# Shaping a minibinder against a Xanthomonas Sel1 repeat protein

The surface that the binder covers is a stretch of helices, with a short connecting loop, on a Sel1 repeat family protein from Xanthomonas. It mixes aromatic and aliphatic side chains with charged ones.

Target sequence: MSKLDLAQLQAESQAGNPAATVLYGSRTARSSRFESGVAILRKAAATGNIYAYYGLSEVYNGDTPQKNLVESAAYLRLAYLLGDRKASVAIARRGLSDVENIAADERAAVLYQIFANSPRPSPRPFE

Starting minibinder, 86 residues: SEEEESKEILRRLTPEELDRYYSIVFAIRFLMLELADDAEKFKRRAKRFLRREAKKYGLKRDMVRALRYYIRALVKIARARLAAAQ

The two are predicted to dock like this:
């Protein structure tokens, strides 16, 4: 894994590296600046960065005070709705209750209206 | 329970079957939005859509059963929302 610090990630992100943008936004969100990090990720998602949808899902799925399984699952659904069909496997593997899945479906519909004209996301690189 | 059975069914589906499952789920959710003011029409349309998709793609019985459980849950929600709006 890269040892880039936050300033280096920011510089790589400003240079147009879409993976660095997601890493920068994610680390920012995991710091004391959650809302700034989420805003970075949502902006990247809106400009067609597929990694950002998964980044947002991971930020809400993390073991942090902002953990929100419904929001996390909604971003996977959003990736699916915007064209990343492989997200269906990740959605199914979350193992959420019916109540949580229904809530995530509804949240995804709201998010979809925000991101509907975004370019179709591409799959994340396999690791 | 229907919830436990649905989870077990989804665990057994292949990636291609999961893609088909969720394509139908979200089509039904958009239909629910379109018919938010008429839960009984939503119910009829959703069941008809599932029957047509099941025939068109040869869906496994387990998948159709999971989708029927999902539609049942959505109809309950649609009815509750209309009752609350009155």

All structures and effects on binding described here are computed rather than measured. Each trial makes one or more substitutions in the binder and is compared with the running best. At first that is the starting design, which the prediction cannot place reliably on the target.

## Helix 2, with a site on helix 4

Q: In trial 1, what do Y22T in helix 2 and R81W in helix 4 do?

A: The pair comes out about level with the starting design in the prediction. One site loses an aromatic ring, while the other trades a positive charge for a bulky aromatic group. Neither design has a dependable placement, so contacts cannot be compared. The starting design stays.

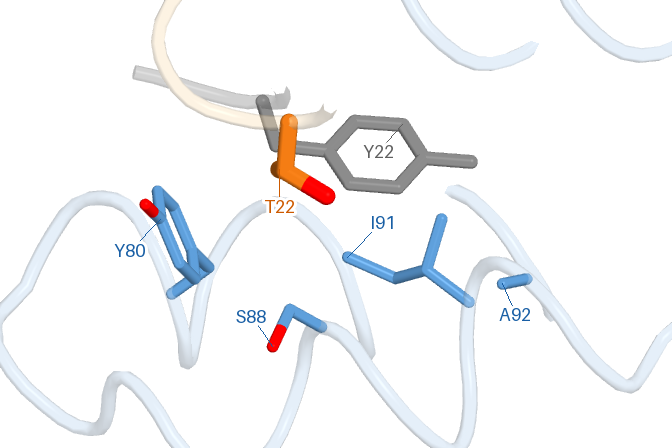
Y22T is shown near target Y80, S88, I91 and A92, with the old side chain gray, the new one orange and the target's residues blue. In every panel, a dashed line is a polar contact in that particular model; the text goes by what most predictions agree on, which may be fewer bonds.

Q: How does Y22R fare alone in trial 2?

A: It is expected to hurt. A flexible, positively charged side chain replaces the tyrosine, but the binder's position remains uncertain and no contact explains the drop.

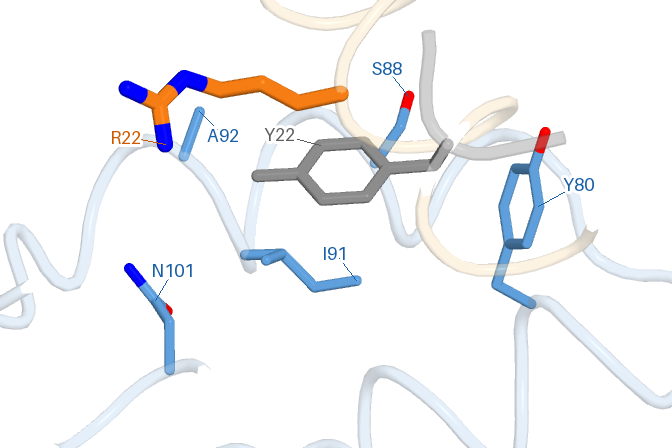
Y22R is shown with target Y80, S88, I91, A92 and N101.

Q: Trial 3 combines D19Y and F26T in helix 2. What follows?

A: The variant comes out behind in the prediction. An acid becomes aromatic, and an aromatic residue becomes small and polar. With no trustworthy pose before or after, the loss cannot be traced to either.

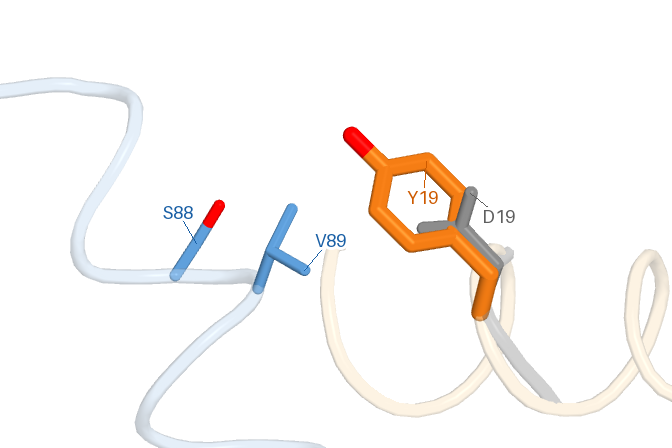
D19Y is shown near target S88 and V89, with the old binder laid onto the new pose.

Q: What about D19I with S23I, in trial 4?

A: Together they are expected to hurt. Two polar residues a helical turn apart become branched and hydrophobic. The added nonpolar surface brings no settled pose, so there are no contacts to interpret.

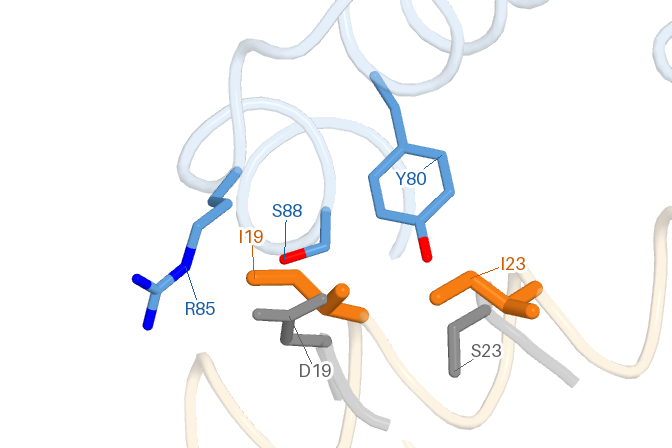
D19I and S23I are shown with target Y80, R85 and S88.

Q: Trial 5 tries F26H. How does it compare?

A: It falls behind in the prediction. Histidine keeps a ring, though a smaller and more polar one. Placement is again too uncertain to supply a reason, and the starting design remains the running best.

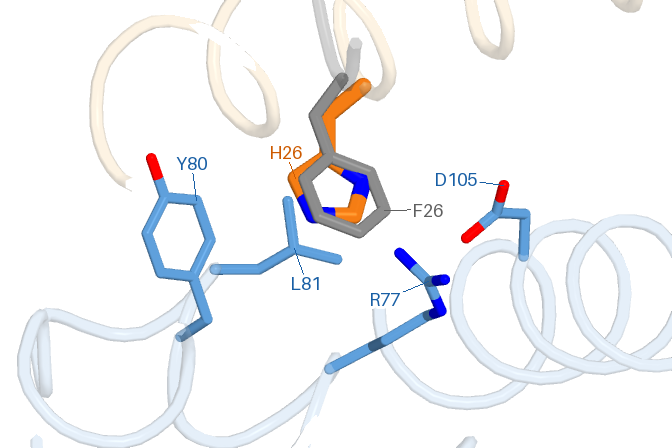
F26H is shown with target R77, Y80, L81 and D105.

Q: What does L33Q, farther along helix 2, do in trial 6?

A: It is expected to help greatly, and it is carried forward. The binder now takes a well-defined position on the target. Yet Q33 makes no consistent target contact, so direct interactions do not explain the gain. Replacing a hydrophobic leucine with a polar amide may disfavor competing placements, though that is only an inference.

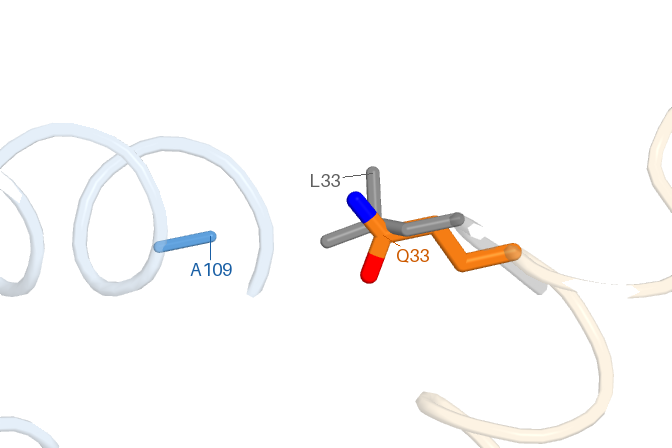
L33Q is shown with target A109.

## Hydrophobic patches and their polar neighbors

Q: Trial 7 adds L18F in helix 2 and R81D in helix 4 to the L33Q design. What is the result?

A: This pair comes out far behind in the prediction. In the running best, binder L18 rests against target V89 and A92, and binder R81 forms a salt bridge with target E106. The variant loses its defined pose. Phenylalanine may crowd the small patch, and aspartate may repel E106, but the two effects are not separated.

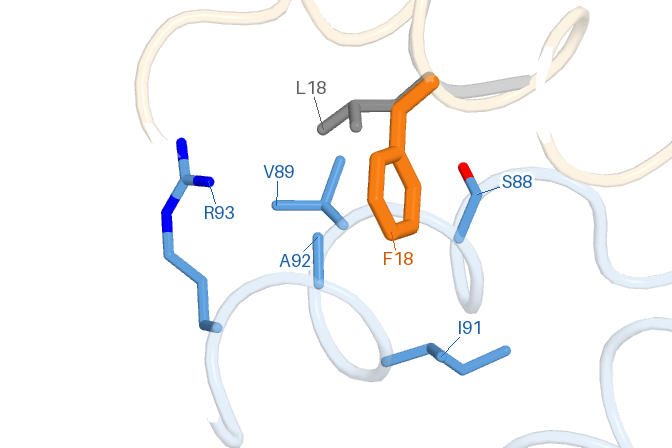
L18F is shown with target S88, V89, I91, A92 and R93, with the variant laid onto the earlier design's pose.

Q: And L18I with R81D, in trial 8?

A: These too are expected to hurt badly. Isoleucine matches leucine in size, yet the pose that sets position 18 against target V89 and A92 again becomes uncertain. The shared charge reversal facing target E106 is a plausible cause, although R81D is never tested alone.

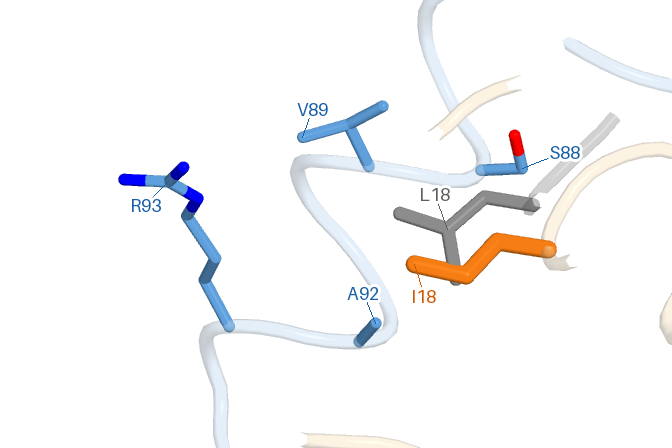
L18I is shown with target S88, V89, A92 and R93.

Q: In trial 9, F26Y adds a hydroxyl on helix 2 and Y70F removes one on helix 4. How does the exchange fare?

A: It comes out behind in the prediction. Binder F26 lies against target R77, Y80 and L81. Y26 keeps the Y80 and L81 packing, touches target D105, and hydrogen bonds to R77 and D105. Meanwhile binder Y70's hydrogen bond to D105 disappears, leaving F70 without a regular partner. The new bonds may not repay that loss, or the cost of taking a hydroxyl out of water.

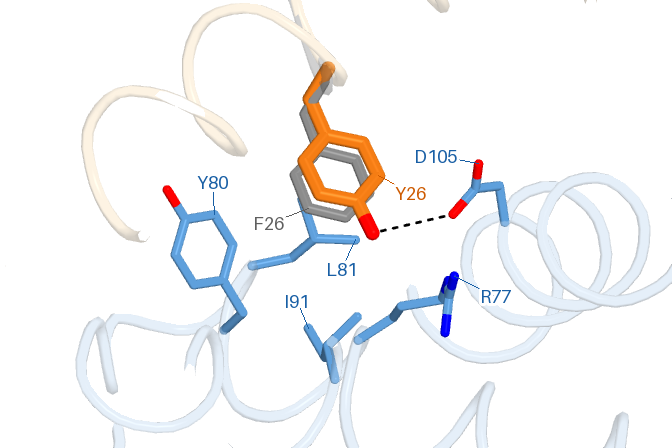
F26Y is shown with target R77, Y80, L81, I91 and D105.

Q: What does S23A in helix 2 change in trial 10?

A: It is expected to hurt a great deal. The backbone of binder S23 hydrogen bonds to target Y80, whereas A23 only grazes that residue. Alanine has the same backbone groups, so the effect is probably indirect: serine's hydroxyl may support the local geometry that allows the bond.

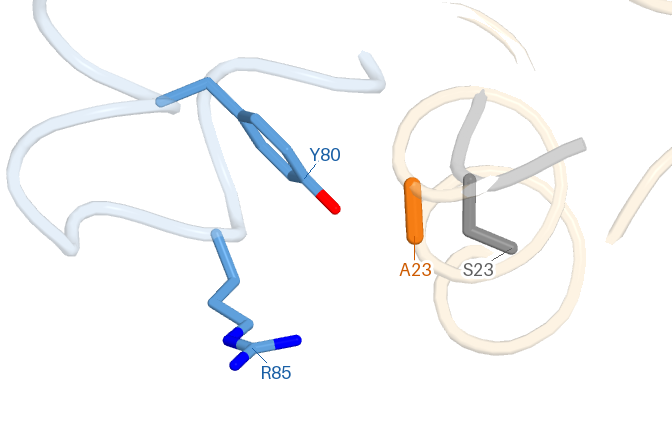
S23A is shown with target Y80 and R85.

## Around target D98 and E106

Q: Trial 11 pairs E3V in helix 1 with R81K in helix 4. What happens?

A: The prediction puts the variant far behind. Binder E3 lies against target S97 and D98 and hydrogen bonds to the D98 backbone, despite the nearby like charge. Valine's side chain cannot make that bond. Lysine keeps the charge that pairs with target E106, but has less reach than arginine. The binder can no longer be placed reliably, and either change could be responsible.

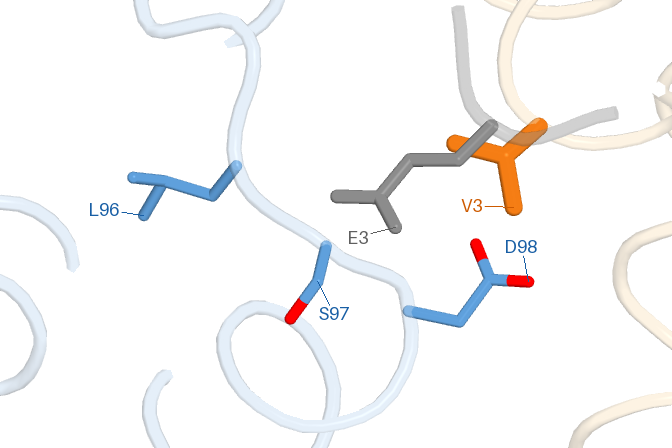
E3V is shown with target L96, S97 and D98.

Q: How does Y69H in helix 4 do in trial 12?

A: It is expected to make little difference and is not kept. Binder Y69 has no lasting target contact, while H69 touches and hydrogen bonds to target D98. Elsewhere, binder R29 loses its salt bridge with target D105, so gain and loss may offset each other, or both may be minor.

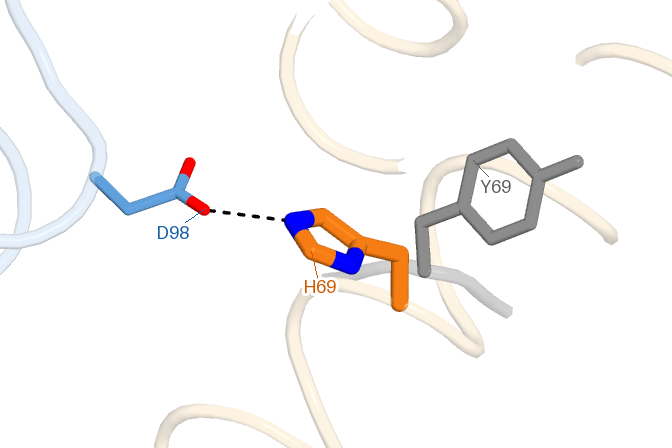
Y69H is shown with target D98.

## Around target Y80 and beyond

Q: What comes of F26Y with R81V in trial 13?

A: The combination lands far behind in the prediction. The running best has binder F26 on target R77, Y80 and L81, and binder R81 paired with target E106, but the variant has no clear pose. Valine cannot form a salt bridge, which may matter. F26Y also belongs to an earlier losing pair, however, and may share the blame.

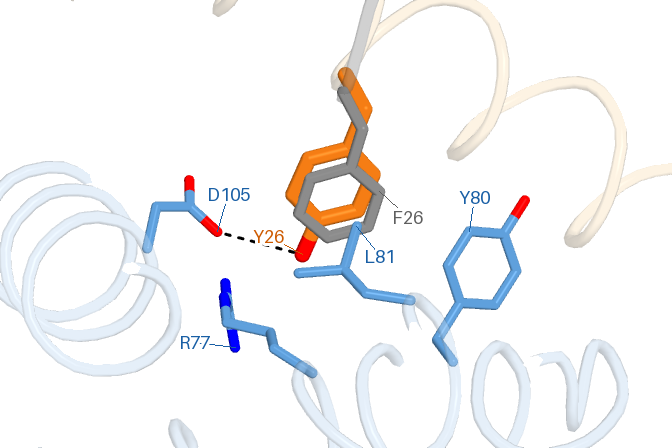
F26Y is shown with target R77, Y80, L81 and D105.

Q: Trial 14 makes L13F in a binder loop and F26M in helix 2. With what effect?

A: They are expected to hurt severely. Binder L13 has no stable contact with the target, while F26 offers a flat ring to the patch around target Y80. Placement becomes unreliable after the change. Flexible methionine may fill that patch less well, or the larger loop residue may disturb the binder's own packing.

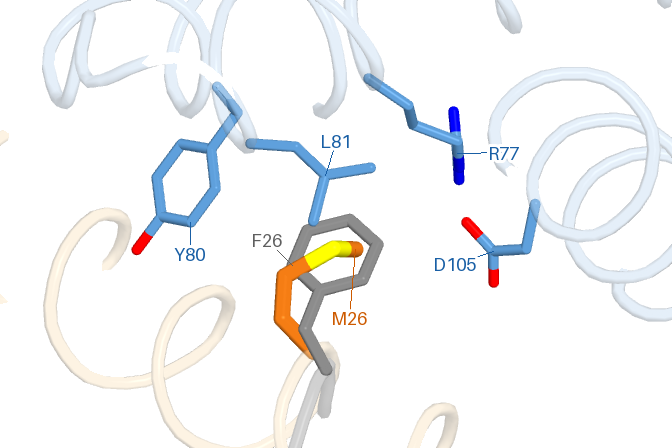
F26M is shown with target R77, Y80, L81 and D105.

Q: Where do S23F and R81H leave the design in trial 15?

A: They leave it far behind in the prediction. Binder S23's backbone bond to target Y80 and R81's bridge to target E106 give way to an uncertain pose. Phenylalanine may be too large beside Y80, and the shorter, mostly neutral histidine is a poor stand-in for arginine. Their separate shares are unknown.

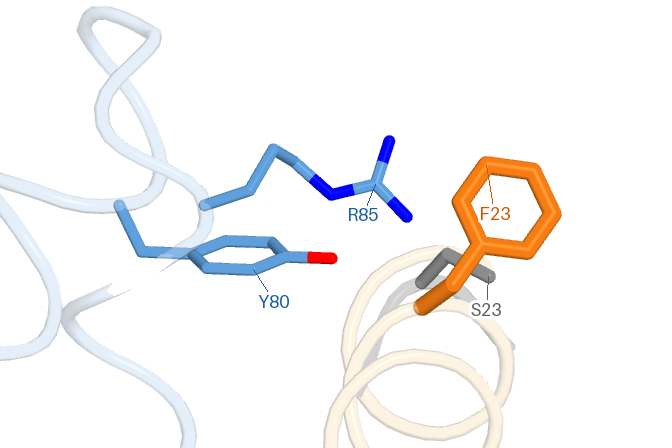
S23F is shown with target Y80 and R85.

## Along the target helix from D98 to A109

Q: Trial 16 introduces R29I in helix 2 and L74A in helix 4. How do they compare?

A: The pair comes out far ahead in the prediction, and both join L33Q in the running best. Binder R29 forms salt bridges with target D105 and E106, whereas I29 simply packs against both. Binder L74 leans on target I102, which A74 hardly reaches. New packing appears elsewhere: binder F26 on target D105, binder F30 on target A109, and binder Y70 on target I102. The smaller side chains may let the helices settle closer, outweighing the lost bridges, but neither substitution can be credited alone.

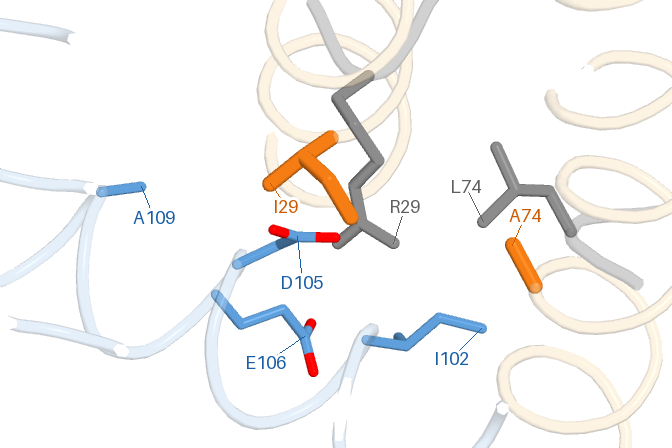
R29I and L74A are shown with target I102, D105, E106 and A109.

Q: What does Y69H do on this new background, in trial 17?

A: It comes out about even in the prediction. Unlike Y69, H69 again meets target D98 with a hydrogen bond, and binder F26 gains contact with target A108. With no R29 bridge to lose this time, the result suggests that the D98 bond adds little, perhaps because water competes for it. The substitution is not kept.

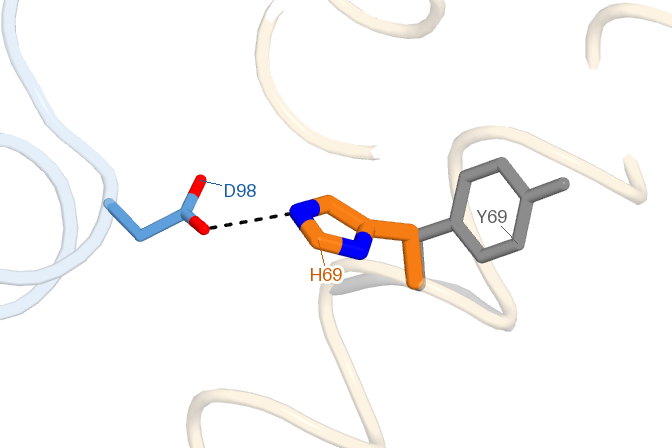
Y69H is shown beside target D98.

Q: Trial 18 combines A27G in helix 2 with Y69H. What results?

A: No real change is expected, and the running best stands. Position 27 has no consistent target contact as alanine or glycine. H69 bonds to target D98 and binder F26 reaches target A108 as before, while binder F30 loses its packing on target L81. Glycine often weakens helices, but no net penalty shows here.

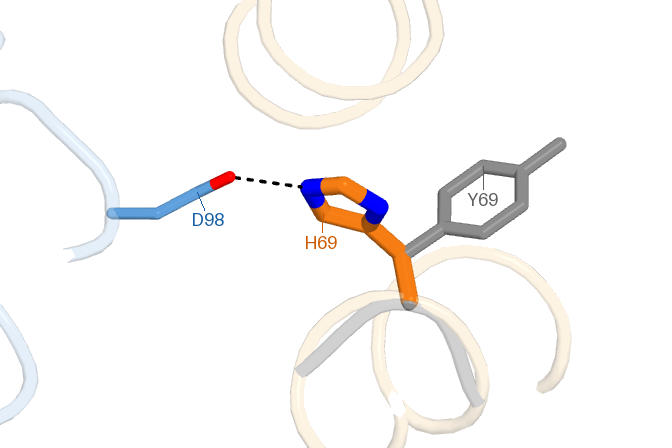
Y69H, one of the two substitutions, is shown with target D98.

Q: How do L18N in helix 2 and Y70F in helix 4 fare in trial 19?

A: They are expected to hurt greatly. Binder L18 covers target V89 and A92, a nonpolar patch that probably suits asparagine poorly. Binder Y70 lies against target I102 and hydrogen bonds to target D105, a bond that phenylalanine's ring cannot make. The variant has no dependable pose, and both changes may contribute.

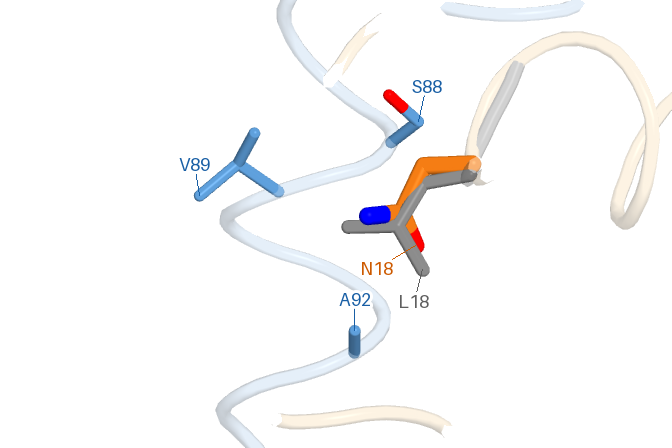
L18N is shown with target S88, V89 and A92, with the variant laid onto the earlier design's pose.

## The whole interface

The best design overall is that of trial 16, carrying R29I, L33Q and L74A. It comes out far ahead of the start in the prediction, with a confidently modelled interface.

Final sequence: SEEEESKEILRRLTPEELDRYYSIVFAIIFLMQELADDAEKFKRRAKRFLRREAKKYGLKRDMVRALRYYIRAAVKIARARLAAAQ

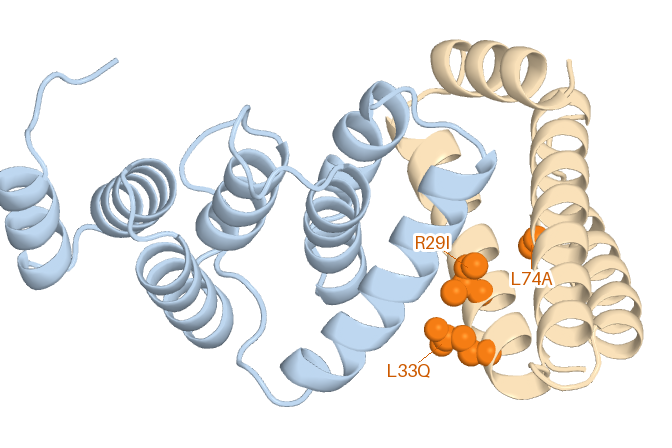
The final complex is shown with the target pale blue, the binder pale orange and the side chains that differ from the start as orange spheres.

The predictions favor a binder whose helix 2 carries most of the interface. Aliphatic L18 and P15 cover target V89, with L18 also reaching A92. Aromatic Y22 lies against target Y80, S88, I91 and A92, while the rings of binder F26 and F30 share target L81. Among these sit polar residues: binder D19 pairs its acid with target R85, and serine is strongly preferred to alanine at binder position 23, beside target Y80.

On helix 4, the favored design keeps Y70 for a hydrogen bond to target D105 and R81 for a salt bridge with target E106, with hydrophobic I77 against target I102. Binder E3 and K7, on helix 1, bond to the target backbone at D98 and G95. The evidence for E3, L18, D19, Y70 and R81 comes only from paired substitutions, and K7, P15, F30 and I77 are untested.

The predictions also favor glutamine over leucine at binder position 33, and isoleucine at 29 together with a small alanine at 74. They give no clear reward for an extra hydrogen bond from position 69 to target D98. They disfavor the variants that replace binder L18, S23 or F26, remove the Y70 hydroxyl, or give up the arginine that bridges to target E106.